Engineer: The target is a DUF2336 domain-containing protein from Phyllobacteriaceae: MTNDRIALMLHQNAERFARLRAPSPEDRARFEKQLLENIDLVSDEHLRAIAGTLAPLETTPLEVAHFLCEVEETIAAPFIARSAVLDDQILLDIIARHGAGARTRAIARRRALSGPVRAGLRTLEDPAIDRALELRQTARPSEPAGTPGQPRGTIAQRLDAEVLGQVATLAGIESRPLFETALADSTGLSMTSARILCDDPTSRNFLFALRFMGFSDKQALSVFKGLAPDLATDDDVEERFREAYRLVTSSEAAQRVRGWQLDEIRSLATLQPASQDEPPSQERQRGAA

The starting minibinder is: MSVEEFLHWLIDELELIFIEIQRLREKYPGNREVQEILDEMEEFVNRMFAEVDERLREEERRR

Predicted complex (target, then binder):
Amino acid sequence: MTNDRIALMLHQNAERFARLRAPSPEDRARFEKQLLENIDLVSDEHLRAIAGTLAPLETTPLEVAHFLCEVEETIAAPFIARSAVLDDQILLDIIARHGAGARTRAIARRRALSGPVRAGLRTLEDPAIDRALELRQTARPSEPAGTPGQPRGTIAQRLDAEVLGQVATLAGIESRPLFETALADSTGLSMTSARILCDDPTSRNFLFALRFMGFSDKQALSVFKGLAPDLATDDDVEERFREAYRLVTSSEAAQRVRGWQLDEIRSLATLQPASQDEPPSQERQRGAA
Amino acid sequence: MSVEEFLHWLIDELELIFIEIQRLREKYPGNREVQEILDEMEEFVNRMFAEVDERLREEERRR
């Protein structure tokens, strides 16, 4: 409890620092000292939030950035992927120190990569890094396959019954984050909403999401078993799930998911000036959220 | 939260998903069916990342 108050205060301090238009060297030094002296009291959840707040800031103190690059990978990798203060020397140091892994795979997805950093990444001979580098190069030139009879514009258009069956199989083998991504893409919802839905797999809302994605009764049960294995050992729970899913129609599911999409659009519009940035077709094309 | 802040958050979430994909590759290295599913999912995640990043560039140009 005391640590939660300290972590909340540190997160609030990071947000105040982020709002400074031109922090002085003293502002940066004070923030750095306060954060790093208390960092052992910060939970991973709060540290992740702090890292997210700091990543786009060109003003992030370098010692804080260095620290964030070395924390647990699920915090460090997102920070490394988009941090504004990591120059080529820092990125090459990460490549040398860590080798192939989550951190260096995140470097491969950075918005801009210099030639030296690309060369450093390629020395790792990591297939995931190489695929990320190739995809960004291929996607930028307009000539690959994309000129006439254009192939898939969004991943949602690639999901068919066979792929949905594979996603259900994958959920049954313990990949909740991957399932959440597929759910968000198929429904056009945010990852936060997808996670909330997956947190309560016995809810009617979750059943609407599954029906909207197009899962058969068998596939939906497989997803349920993967997400809630403890509940799935109870035959009564499984039978109630089967019965409830059978009663959810595709029409009802589409209506509910559309309502959720609109709710998210309204929330996004509240965060920015209205209308021109929220057309349903644009969000559908993004499919990624 | 601004659109720019939302897009930054979304990029962070995509990184977590990518980490999980690689974890699953290492967990099931000899299972061809799983690796093929993971290949499709990785392509999906990388393409979503590129689309979100391009939208983020557009939002930055509006400033």

Where does it sit?

Analyst: None of these binders has been made or assayed, so every structure and binding effect here is a prediction. The binder's two helices lie across an arginine-rich stretch of the target, including Arg82, Arg105, Arg109 and Arg111. They also cover less polar patches around target Thr74 and Pro78, and around Leu170 and Leu178.

Engineer: What does Val3Ser do, at the start of the binder's first helix?

Analyst: It is predicted to be neutral. Valine rests against target Gln272, while serine only grazes Leu271, so this contact seems to matter little. The starting sequence remains the working design.

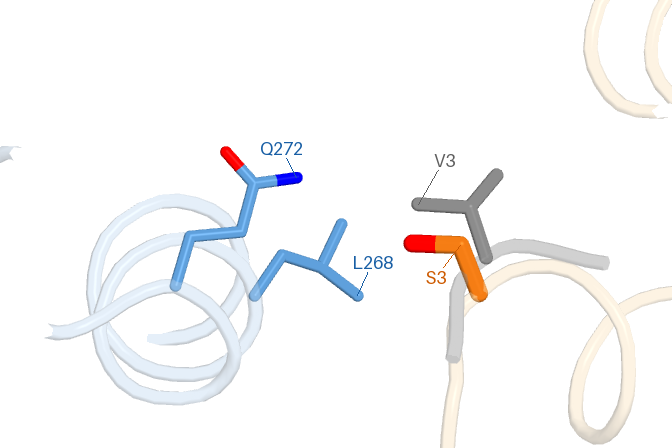
Val3Ser near target Leu268 and Gln272, with the old side chain gray, the new one orange and target residues blue. These views use one predicted model apiece and draw its polar contacts as dashes; only those that persist from model to model count as bonds in the text.

Engineer: And Phe18Asp, further along that helix?

Analyst: That scores far above the start and becomes the working design. Phenylalanine lies against target Arg105, Arg109 and Ala128. Aspartate keeps touching both arginines and forms a salt bridge with each, which probably explains the gain.

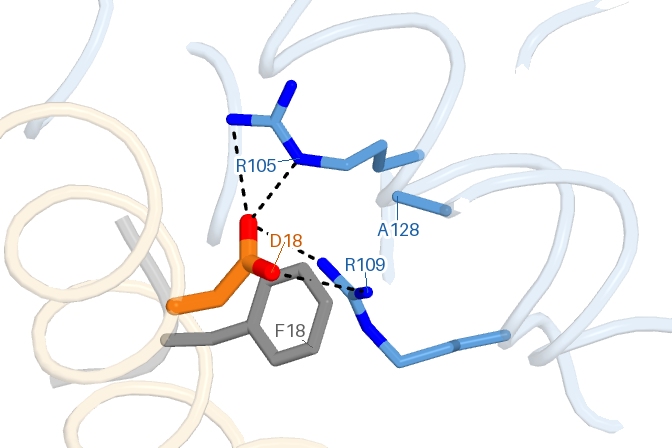
Phe18Asp with target Arg105, Arg109 and Ala128.

Engineer: How about Ala50Glu, in the second helix?

Analyst: It is predicted to be deleterious, so alanine stays. Alanine has no stable target contact, and glutamate merely brushes target Leu135, Ala139 and Arg140 without a salt bridge. These contacts don't explain the drop.

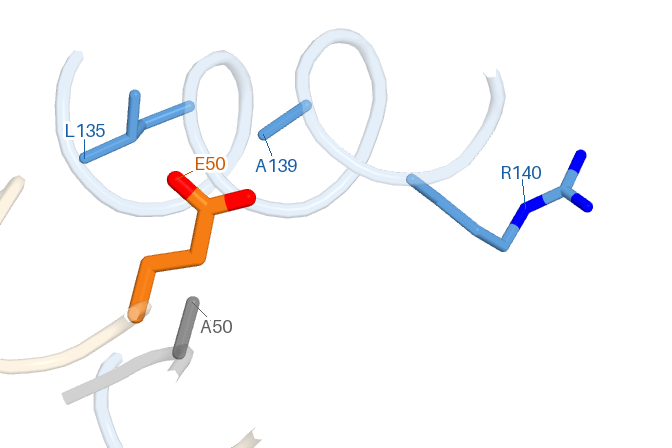
Ala50Glu with target Leu135, Ala139 and Arg140.

Engineer: What happens with Glu15Tyr, in the first helix?

Analyst: This design scores far below the working design. Glutamate touches target Pro78, Ala81 and Ala106 and pairs with Arg109. Tyrosine keeps the nonpolar contacts and adds Ala77, but loses the salt bridge. The pose shifts, and binder Asp18 stops packing against Arg109. The lost charge, the bulky ring or both could be responsible.

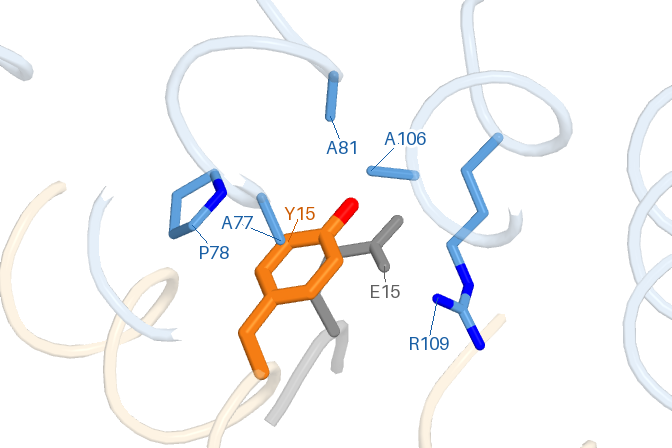
Glu15Tyr with target Ala77, Pro78, Ala81, Ala106 and Arg109.

Engineer: And Asn46His, in the second helix?

Analyst: The prediction is deleterious. Asparagine sits against target Leu135, and histidine reaches Ala132 as well. The added contact brings no benefit, and the reason for the loss is unclear. Asparagine stays.

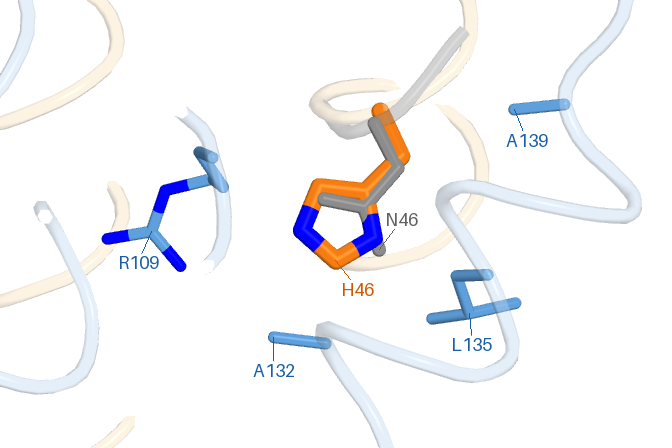
Asn46His with target Arg109, Ala132, Leu135 and Ala139.

Engineer: What about Met41Ile, on the same helix?

Analyst: It scores about level with the working design, which keeps methionine. Both side chains meet target Leu178, and isoleucine adds Thr181. Either hydrophobic shape appears to suit this patch.

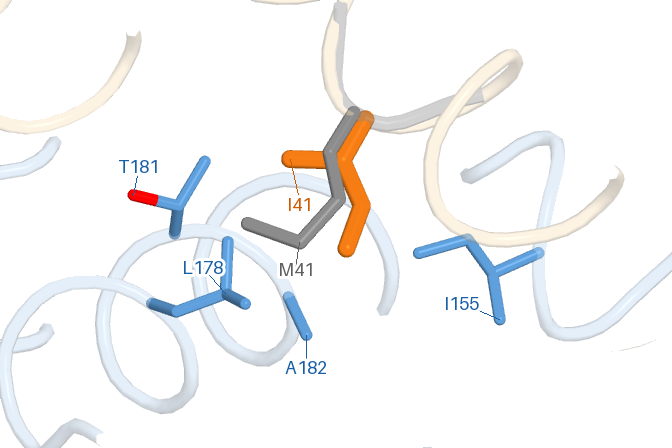
Met41Ile with target Ile155, Leu178, Thr181 and Ala182.

Engineer: Back in the first helix, how does Leu16Phe fare?

Analyst: It is predicted to be strongly deleterious. Leucine rests on target Thr74. With phenylalanine, the binder cannot be placed reliably, so there are no new contacts to interpret. The ring may be too large for the space, though that is only an inference.

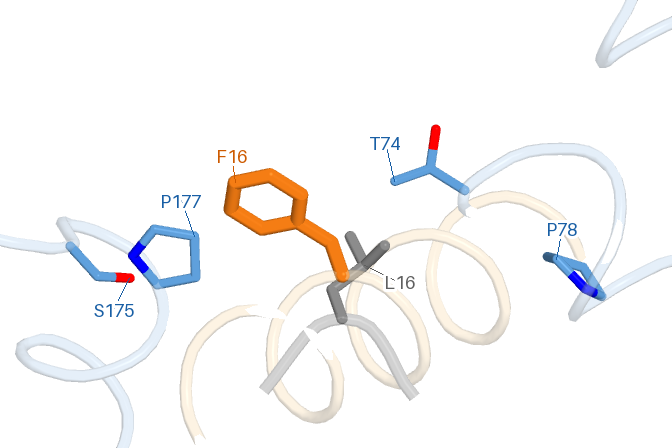
Leu16Phe with target Thr74, Pro78, Ser175 and Pro177.

Engineer: And Asp12Trp, one turn earlier?

Analyst: That scores below the working design. Aspartate touches target Pro78 and forms a salt bridge with Arg82. Tryptophan spreads over target Arg48, Ala51, Gly52, Ile75, Pro78 and Phe79, but the bridge goes, as does the packing of binder His8 against Arg82. The broader surface apparently fails to make up for letting go of that arginine.

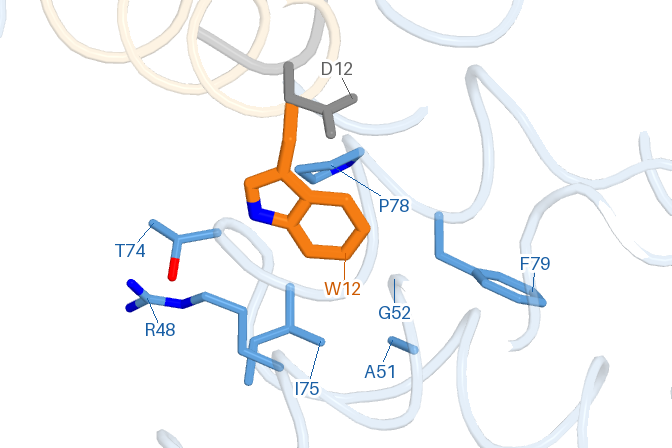
Asp12Trp with target Arg48, Ala51, Gly52, Ile75, Pro78 and Phe79.

Engineer: What does Asp53Trp do, in the second helix?

Analyst: It is predicted to be strongly beneficial, and joins Phe18Asp in the working design. Aspartate forms salt bridges with target Arg111 and Arg136. Tryptophan instead lies against Arg82, Arg110 and Arg111 and hydrogen-bonds to the backbone of Arg109. The pose shifts, and binder His8 gains a hydrogen bond to Arg82. An indole offers arginines a broad aromatic face and can also donate a hydrogen bond, which together plausibly outweigh the lost bridges.

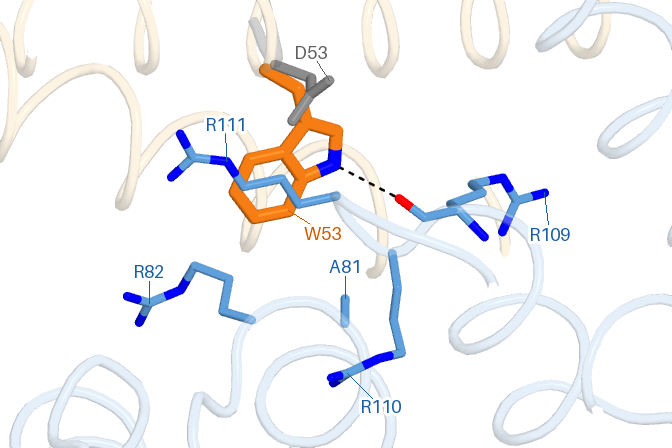
Asp53Trp with target Ala81, Arg82, Arg109, Arg110 and Arg111.

Engineer: How does Glu15Val compare?

Analyst: It scores above the working design and is carried forward. Valine gives up glutamate's salt bridge to target Arg109 and settles against Ala77 and Pro78 as the pose shifts. Binder Asp18 loses packing against Arg105 and Arg109 but still pairs with the latter. So position 15 can do without a charge here, and a compact nonpolar group seems to fit. That points to bulk as tyrosine's problem, although tyrosine is assessed without Trp53.

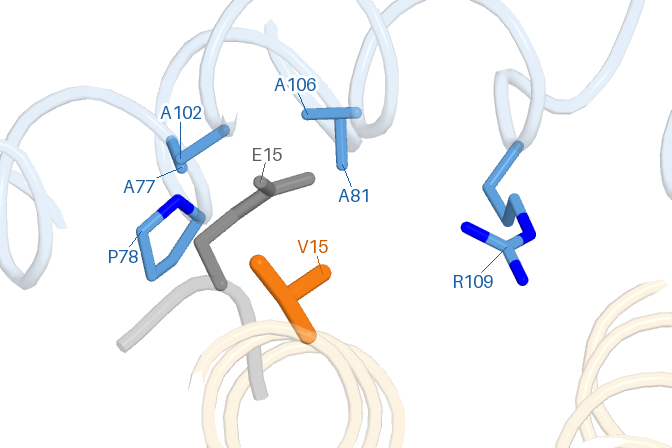
Glu15Val with target Ala77, Pro78, Ala81, Ala102, Ala106 and Arg109.

Engineer: What about Glu13Asp, nearby in the first helix?

Analyst: The swap is predicted to be neutral, and glutamate stays. Glutamate only skims target Thr181, whereas aspartate forms a salt bridge with Arg195. A new charge pair does not necessarily improve a design.

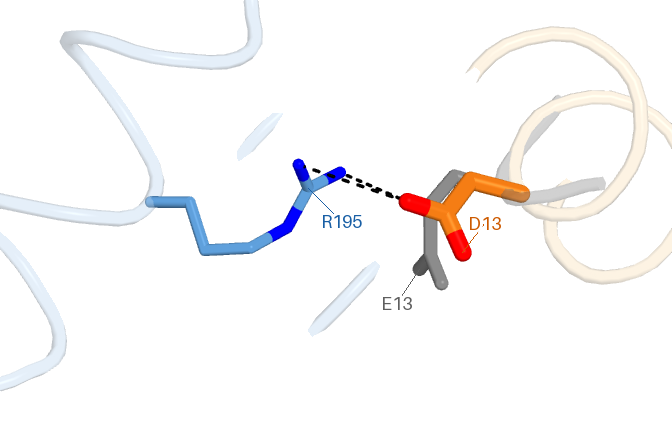
Glu13Asp with target Arg195.

Engineer: And Leu24Glu, toward that helix's end?

Analyst: It scores about the same as the working design and is not kept. Leucine touches target Leu170, while glutamate finds no lasting partner. In the shifted pose, binder Arg23 gains a salt bridge to target Glu73 and binder Lys27 loses one to target Glu174, so gains and losses may cancel.

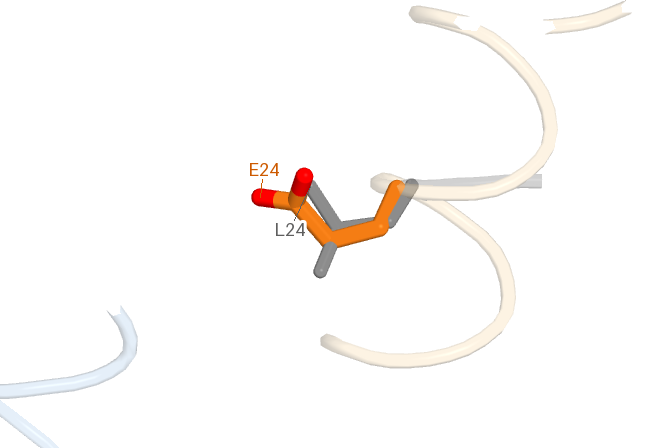
Leu24Glu, with no target residue close enough to be drawn.

Engineer: What does Asp18Glu change?

Analyst: The predicted effect is neutral, so aspartate remains. Both acids pair with target Arg109, and the longer glutamate also lies against Arg105 and Arg109 as the pose shifts. Negative charge seems to matter more here than length.

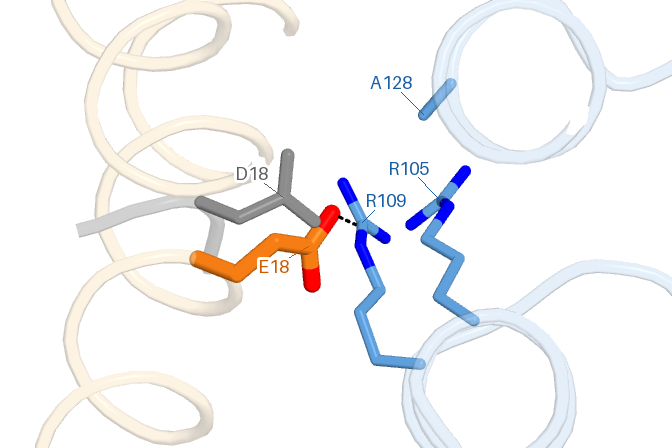
Asp18Glu with target Arg105, Arg109 and Ala128.

Engineer: And Glu20Lys, also in the first helix?

Analyst: It scores roughly even with the working design and is not adopted. Glutamate hydrogen-bonds to target Ser175 and touches Leu178, while lysine holds no steady contact. The binder takes a different pose, so the tie says little about how lysine would suit the previous one.

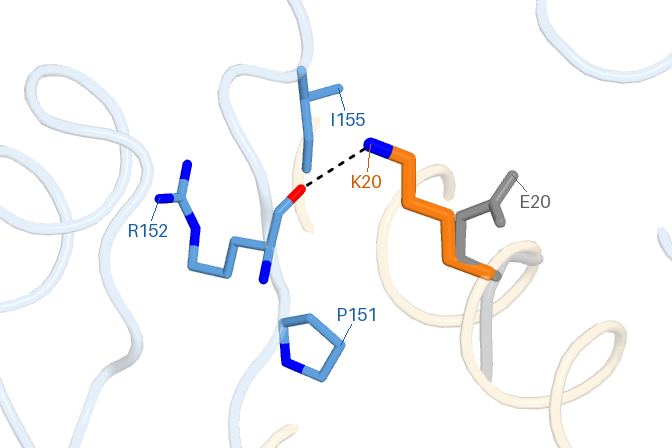
Glu20Lys with target Pro151, Arg152 and Ile155.

Engineer: Which design is best overall?

Analyst: Phe18Asp/Asp53Trp/Glu15Val, which scores far above the start and has a confidently predicted interface: MSVEEFLHWLIDELVLIDIEIQRLREKYPGNREVQEILDEMEEFVNRMFAEVWERLREEERRR

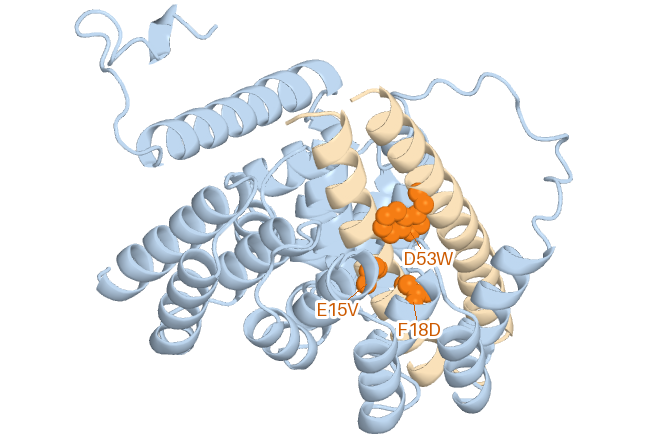
The whole final complex, with the target pale blue, the binder pale orange and the side chains of Phe18Asp/Asp53Trp/Glu15Val as orange spheres.

Engineer: So what does this target want from a binder?

Analyst: The predictions favor meeting its arginines in two ways. One is with acids: aspartate or glutamate at binder position 18 for target Arg109, and aspartate at 12 for Arg82. The other is tryptophan at 53, lying against Arg82, Arg110 and Arg111 and bonding to the Arg109 backbone. Against target Thr74, Ala77 and Pro78, they favor modest aliphatic side chains, valine at binder position 15 and leucine at 16.

Binder position 41 takes methionine or isoleucine, and the swaps at 3, 13, 20 and 24 make little predicted difference, though those at 20 and 24 move the binder. The predictions disfavor aromatic bulk at 12, 15 and 16, histidine at 46 and glutamate at 50. Touching more of the target is not enough on its own to improve predicted binding.